Q: The site on this target, a thioredoxin family protein, centres on an alanine near the end of a helix, beside a loop and a strand. The binder is a nanobody.

Target: MKRKILIITTKNCLGCSIQTKNVQTAIAKSSKNIELEVKDFSELPKRVLAKYKAYDYPFTSYELNDVVKFTSTGSCALAQIQRYIDLYI

Starting nanobody: EVQLVESGGGLVQPGGSLTLSCAASGSIDRIFFSAWYRQAPGKKRELVAGIFSYGEIYYMDSVKGRFTISRDNAKNSVYLQMNSLRAEDTAVYYCTAAIWYSGSQILRRYWGQGTLVTVSS

Structure prediction before any mutation:
């Protein structure tokens, strides 16, 4: 099972920092083996942003075996992220 | 490319003590979280104790006051001091680390192979 969370961010974004910290913490507390990747939107090709429809930041994608299972925008509480991990990946 | 190696497991009588060690080697940037999990036969793997890079420490209720997690950042090592051991502590203990790579902005989780702790008369 390959589990990945992708966070797409923008510069000077407090919500992005909050989401990144909360996702890091959720991954650390999870028994699932989850990789996190954080990319500024400018580091991704426009075709990738269009595929995700990632135009509001932070944008978070929850992926299992390279398939997107769930996405969210904005920062989420830790408990919410833990529930998304449990439900979707 | 990262290896976690546990040591210190063994057979001990109830009330005894053991120290588990876990050394991380390989491509290590910043260890965000280090922890010990355990798994007894027929049971789910459970988080025993964890320590975050920012200093927060977690213990499961049944080990509080008996177990102490600590780390040595210079050696990329984490330790679990286990005192007042009981039969229910018998399990394979696994070291895990979540490592943050600031250059690529990736968090990866690594696991050791486990060390057996048996608490028996």
């Amino acid at each position: 099972m390959k589990r990945k969370i992708l966070i797409i961010t923008t510069k000077n974004c407090l919500g992005c920092s909050i989401q990144t910290k909360n996702v890091q913490t959720a991954i650390a507390k999870s028994s699932k083996n989850i990789e996190l990747e954080v990319k500024d939107f400018s580091e991704l090709p426009k075709r990738v942003l269009a595929k995700y429809k990632a135009y509001d930041y932070p944008f978070t994608s929850y992926e299992l075996n390279d398939v997107v299972k769930f996405t969210s925008t904005g920062s989420c509480a830790l408990a919410q992220i833990q529930r998304y991990i449990d439900l979707y990946i | 490319e990262v290896q976690l190696v546990e040591s210190g497991g063994g057979l001990v009588q109830p009330g005894g003590s053991l120290t588990l060690s876990c050394a991380a080697s390989g491509s290590i940037d910043r260890i965000f979280f280090s922890a010990w999990y355990r798994q007894a036969p027929g049971k789910k793997r459970e988080l025993v104790a964890g320590i975050f890079s920012y200093g927060e420490i977690y213990y499961m209720d049944s080990v509080k006051g008996r177990f102490t997690i600590s780390r040595d950042n210079a050696k990329n090592s984490v330790y679990l001091q286990m005192n007042s051991l009981r039969a229910e502590d018998t399990a394979v203990y696994y070291c895990t680390a979540a490592i943050w790579y600031s250059g690529s902005q990736i968090l990866r989780r690594y696991w050791g192979q486990g060390t057996l702790v048996t608490v028996s008369s």

How do the two meet?

A: That alanine is target A28, numbering each chain sequentially rather than by an antibody scheme. The binder's CDR1 and CDR2 face the helix, while CDR3 runs along the strand and reaches the helix end. Every structure and binding outcome here comes from computation, not measurement.

Q: What does W100->H do in the binder's CDR3?

A: It is predicted to be strongly deleterious. W100 rests against target V38, and the histidine design has no reliable placement on the target. The smaller, more polar ring probably covers the valine less well.

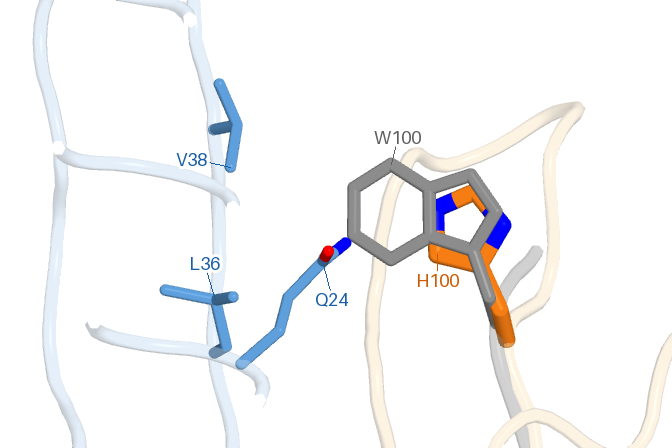
W100->H near target Q24, L36 and V38, with the old side chain gray, the new one orange and target residues blue. Only one of the repeated predictions is pictured each time, with dashes for its possible hydrogen bonds; the text goes by what most predictions agree on, which may be fewer bonds.

Q: And F33->Y/R109->I?

A: This design scores far below the parent sequence, meaning the best design so far. In CDR1, F33 touches target A28, while R109 in CDR3 hydrogen-bonds to the backbone of target I27, A28 and S30. Isoleucine's side chain cannot make those bonds, but the new arrangement is uncertain and either substitution could be responsible.

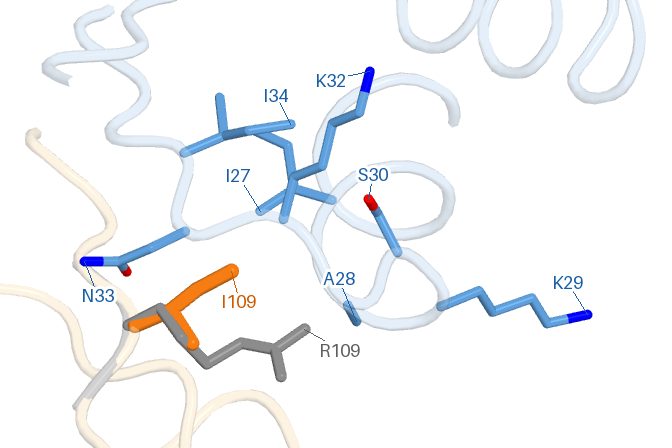
R109->I laid onto the parent sequence's pose, near target I27, A28 and S30.

Q: What about S104->N/I106->N, both in CDR3?

A: The pair is predicted to be deleterious. S104 only grazes target K39, whereas I106 lies against target E35. Losing that nonpolar packing is a plausible cause, though the effects are not separated and neither asparagine can be placed with confidence.

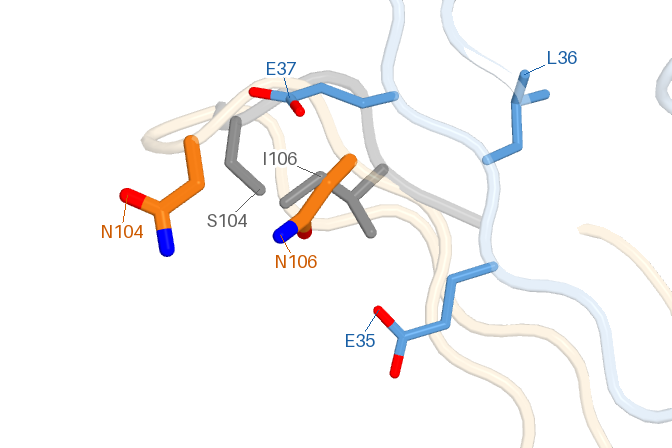
S104->N/I106->N beside target E35, L36 and E37.

Q: How does Q105->L fare?

A: It scores far below the parent sequence. Binder Q105 pairs with target V38 through a hydrogen bond between their backbones, which leucine could also make. With no dependable model of the new complex, the contacts do not explain the drop.

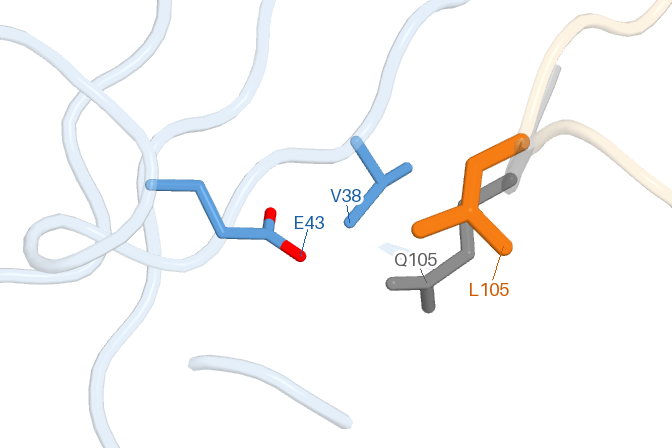
Q105->L with target V38 and E43.

Q: Further along CDR3, what about R108->L?

A: That is predicted to be neutral, and the parent sequence keeps R108. Its salt bridge with target E35 gives way to leucine packing against the same glutamate, so the charge pair seems dispensable.

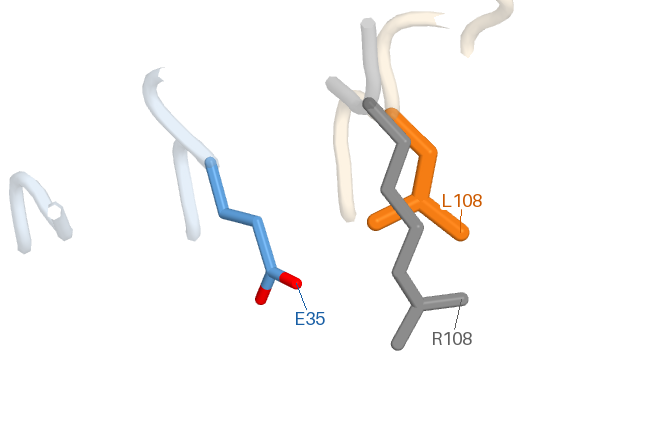
R108->L next to target E35.

Q: What happens with I106->V/R109->Y?

A: A strongly deleterious effect is predicted, with no settled binding arrangement. Valine shortens the side chain lying on target E35, and tyrosine removes the positive group that bonds to the target's helix end. Either could contribute.

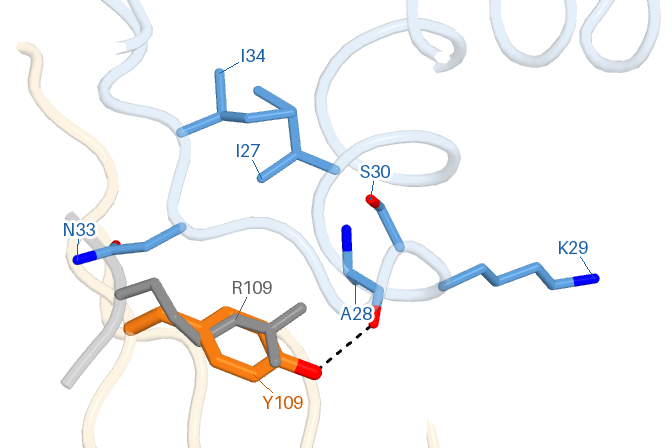
R109->Y among target I27, A28, K29 and S30.

Q: And F33->I alone, in CDR1?

A: It scores below the parent sequence. Phenylalanine touches target A28, while the isoleucine's position is uncertain. A side chain that branches close to the backbone may fit this spot poorly.

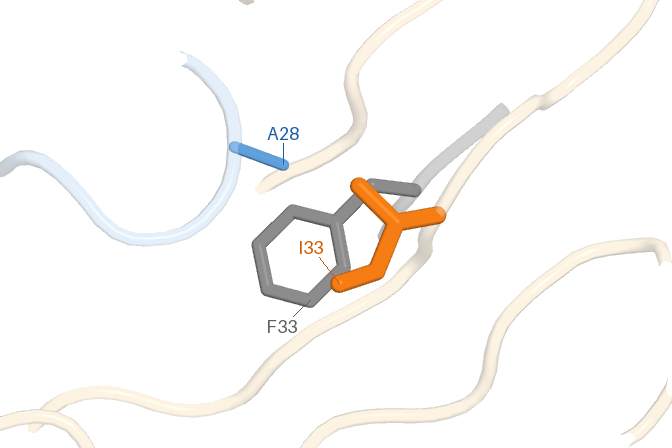
F33->I facing target A28.

Q: What does L107->Y do?

A: It is predicted to be strongly deleterious. Binder L107 nestles between helix and strand, against target Q24, I27 and L36, and shares a backbone hydrogen bond with L36. The tyrosine design docks unreliably, perhaps because the ring is too bulky for that space.

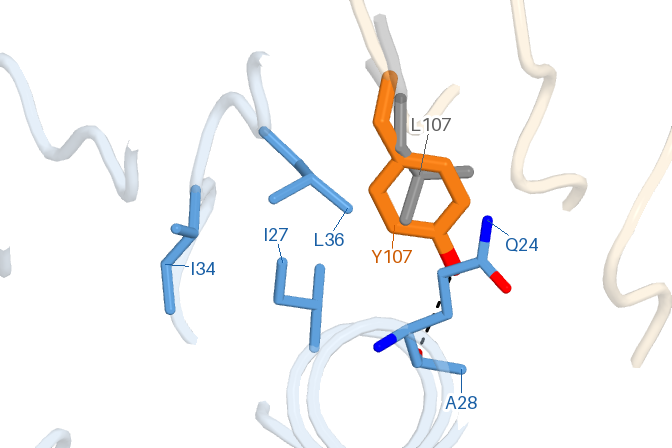
L107->Y amid target Q24, I27, I34 and L36.

Q: And L107->I?

A: This too scores far below the parent sequence, without a trustworthy pose. Isoleucine matches leucine in size and is similarly hydrophobic, so the fit against target Q24, I27 and L36 appears to depend on shape.

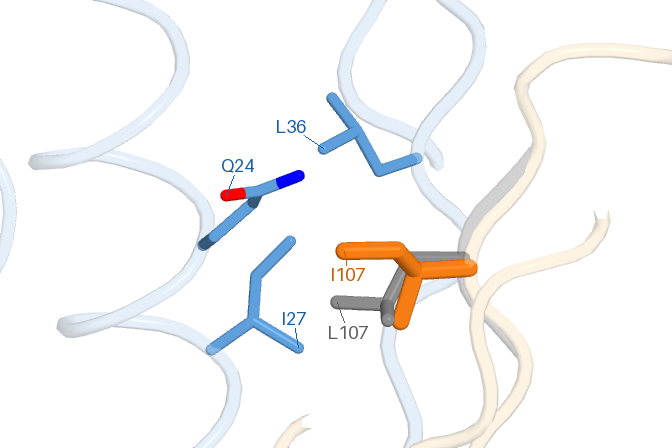
L107->I with target Q24, I27 and L36.

Q: How about Q105->V/R109->N?

A: Together they are predicted to be strongly deleterious, and their new contacts are unclear. Valine could keep the backbone bond to target V38, while asparagine is probably too short to bond to the helix end as arginine does. Still, position 105 is sensitive on its own, so the blame cannot be assigned.

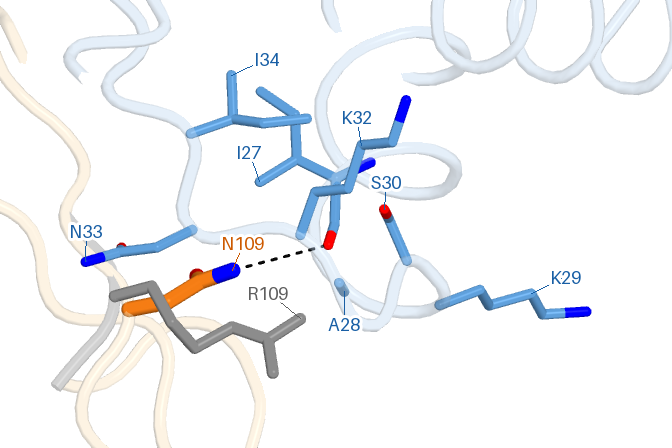
R109->N near target I27, A28, S30 and N33.

Q: What of F33->N/Y54->R, spanning CDR1 and CDR2?

A: This design scores above the parent sequence and takes its place. N33 keeps the contact with target A28. At binder position 54, tyrosine packing on target K21 is replaced by a positive charge close to that lysine. This looks unfavorable, but the pair alone cannot show what each substitution contributes.

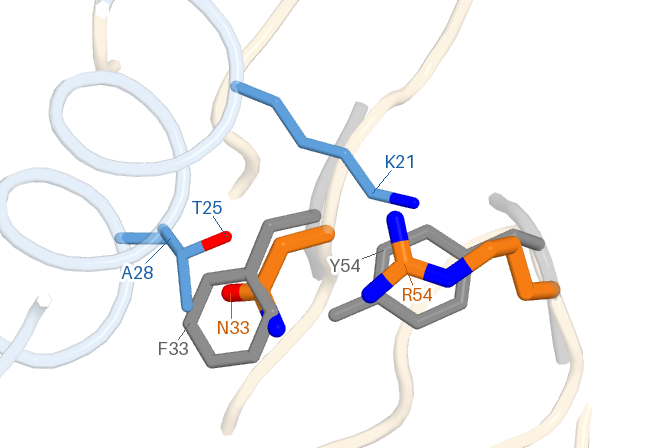
F33->N/Y54->R with target K21, T25 and A28.

Q: From there, what does N33->F do?

A: The reversal is predicted to be deleterious, so N33 stays. Both side chains touch target A28. With phenylalanine, binder Y37 gains a hydrogen bond to the A28 backbone and binder L47 meets target K29, but binder F32 loses target T25 and A28, and binder F52 loses K29. The smaller asparagine may let these rings settle onto the helix.

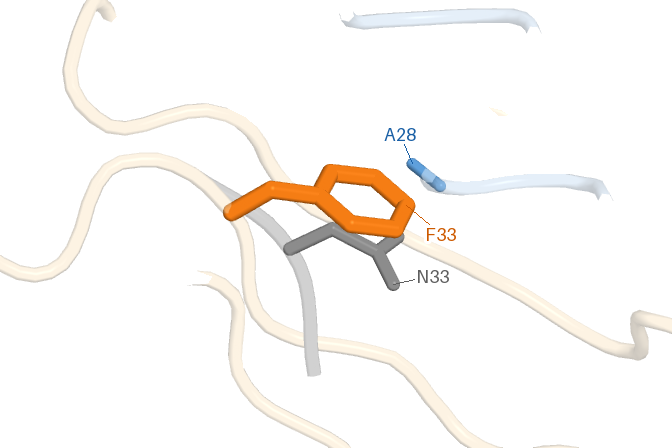
N33->F beside target A28.

Q: And W100->H/L107->W?

A: It scores far below the parent sequence, and no convincing complex emerges. The binder ring over target V38 shrinks, while the leucine between helix and strand becomes much bulkier. The result agrees with the single substitutions at both positions.

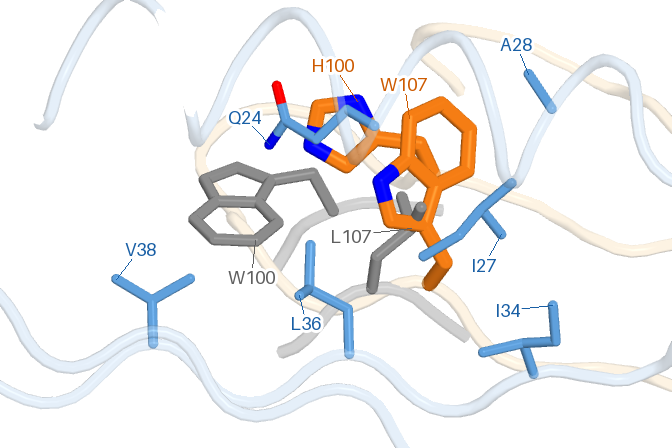
W100->H/L107->W with target Q24, I27, L36 and V38.

Q: What about R109->K?

A: It is predicted to be beneficial and is carried forward. In the parent sequence, R109 now hydrogen-bonds to the backbone of target I27 and S30, and lysine reaches A28 as well. Framework Y37 also gains a bond to the A28 backbone and packing against S30. Exposed carbonyls at a helix end suit a positive donor, and lysine's compact tip may fit among them better.

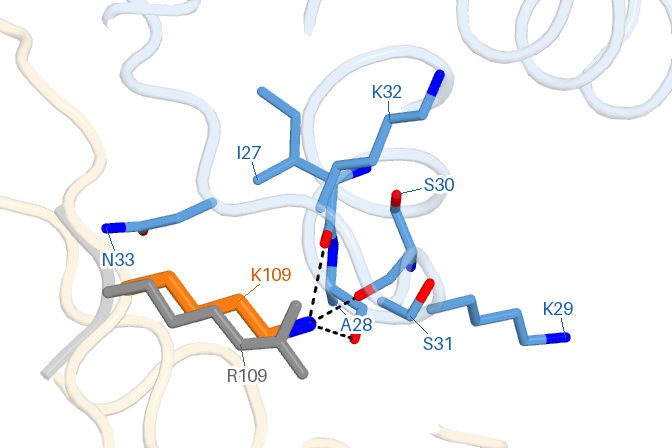
R109->K among target I27, A28, K29 and S30.

Q: How does Y58->W in CDR2 fare?

A: It scores below the parent sequence. Y58 lies against target K29, which tryptophan hardly brushes, although binder F52 picks up contact with target A28. The larger ring may be unable to lie along the lysine's carbon chain.

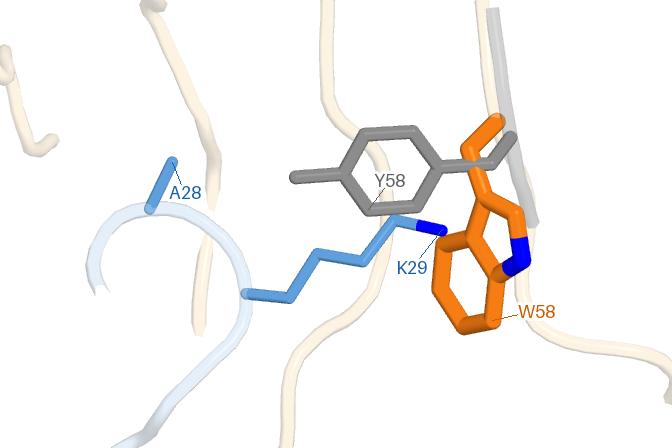
Y58->W near target A28 and K29.

Q: And R54->Y?

A: Restoring tyrosine is predicted to be beneficial, and it joins the parent sequence. The ring again packs against target K21, probably relieving repulsion between arginine and lysine. This suggests that the earlier paired gain comes from N33, despite R54.

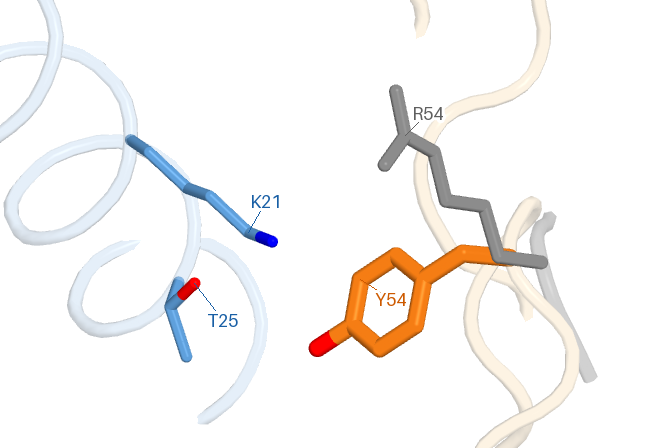
R54->Y with target K21 and T25.

Q: What does F32->L do in CDR1?

A: The design scores far below the parent sequence. F32 spans target Q24, T25 and A28, whereas leucine reaches only Q24. Binder F52 shifts from T25 to A28, and binder Y58 loses target K29. A new salt bridge from binder E56 to K29 apparently cannot make up for the reduced cover of the helix.

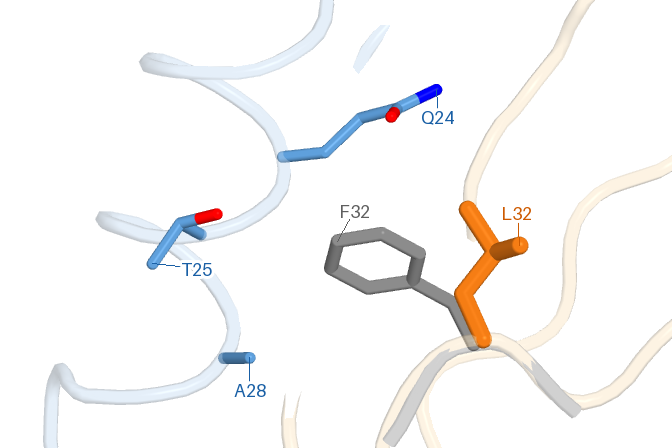
F32->L against target Q24, T25 and A28.

Q: Which design ranks highest overall?

A: The one carrying F33->N/R109->K, which scores far above the start and has a confidently predicted interface.

Its sequence: EVQLVESGGGLVQPGGSLTLSCAASGSIDRIFNSAWYRQAPGKKRELVAGIFSYGEIYYMDSVKGRFTISRDNAKNSVYLQMNSLRAEDTAVYYCTAAIWYSGSQILRKYWGQGTLVTVSS

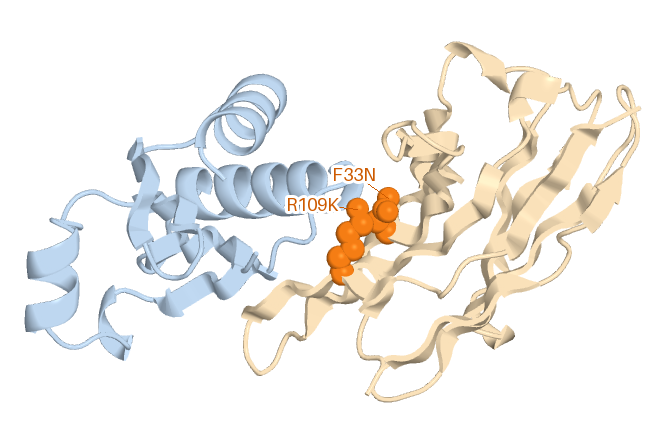
The whole final complex, with the target pale blue, the binder pale orange and side chains that differ from the start as orange spheres.

Q: So what does this target want from a binder?

A: The predictions favor aromatic cover of the helix: binder F32 over target Q24, T25 and A28, Y54 on K21, and Y58 on K29, with a small asparagine at binder position 33. Binder F52 and Y37 also make contact, but are not varied. In CDR3, the predictions favor leucine at 107 between helix and strand, W100 and Q105 at target V38, and a positive donor at 109, preferably lysine, for the backbone at the helix end. Binder position 108 tolerates leucine in place of its salt bridge.

They disfavor a positive charge beside target K21, smaller side chains at binder positions 32 and 100, tryptophan at 58, leucine at 105, and a bulkier or differently branched side chain at 107.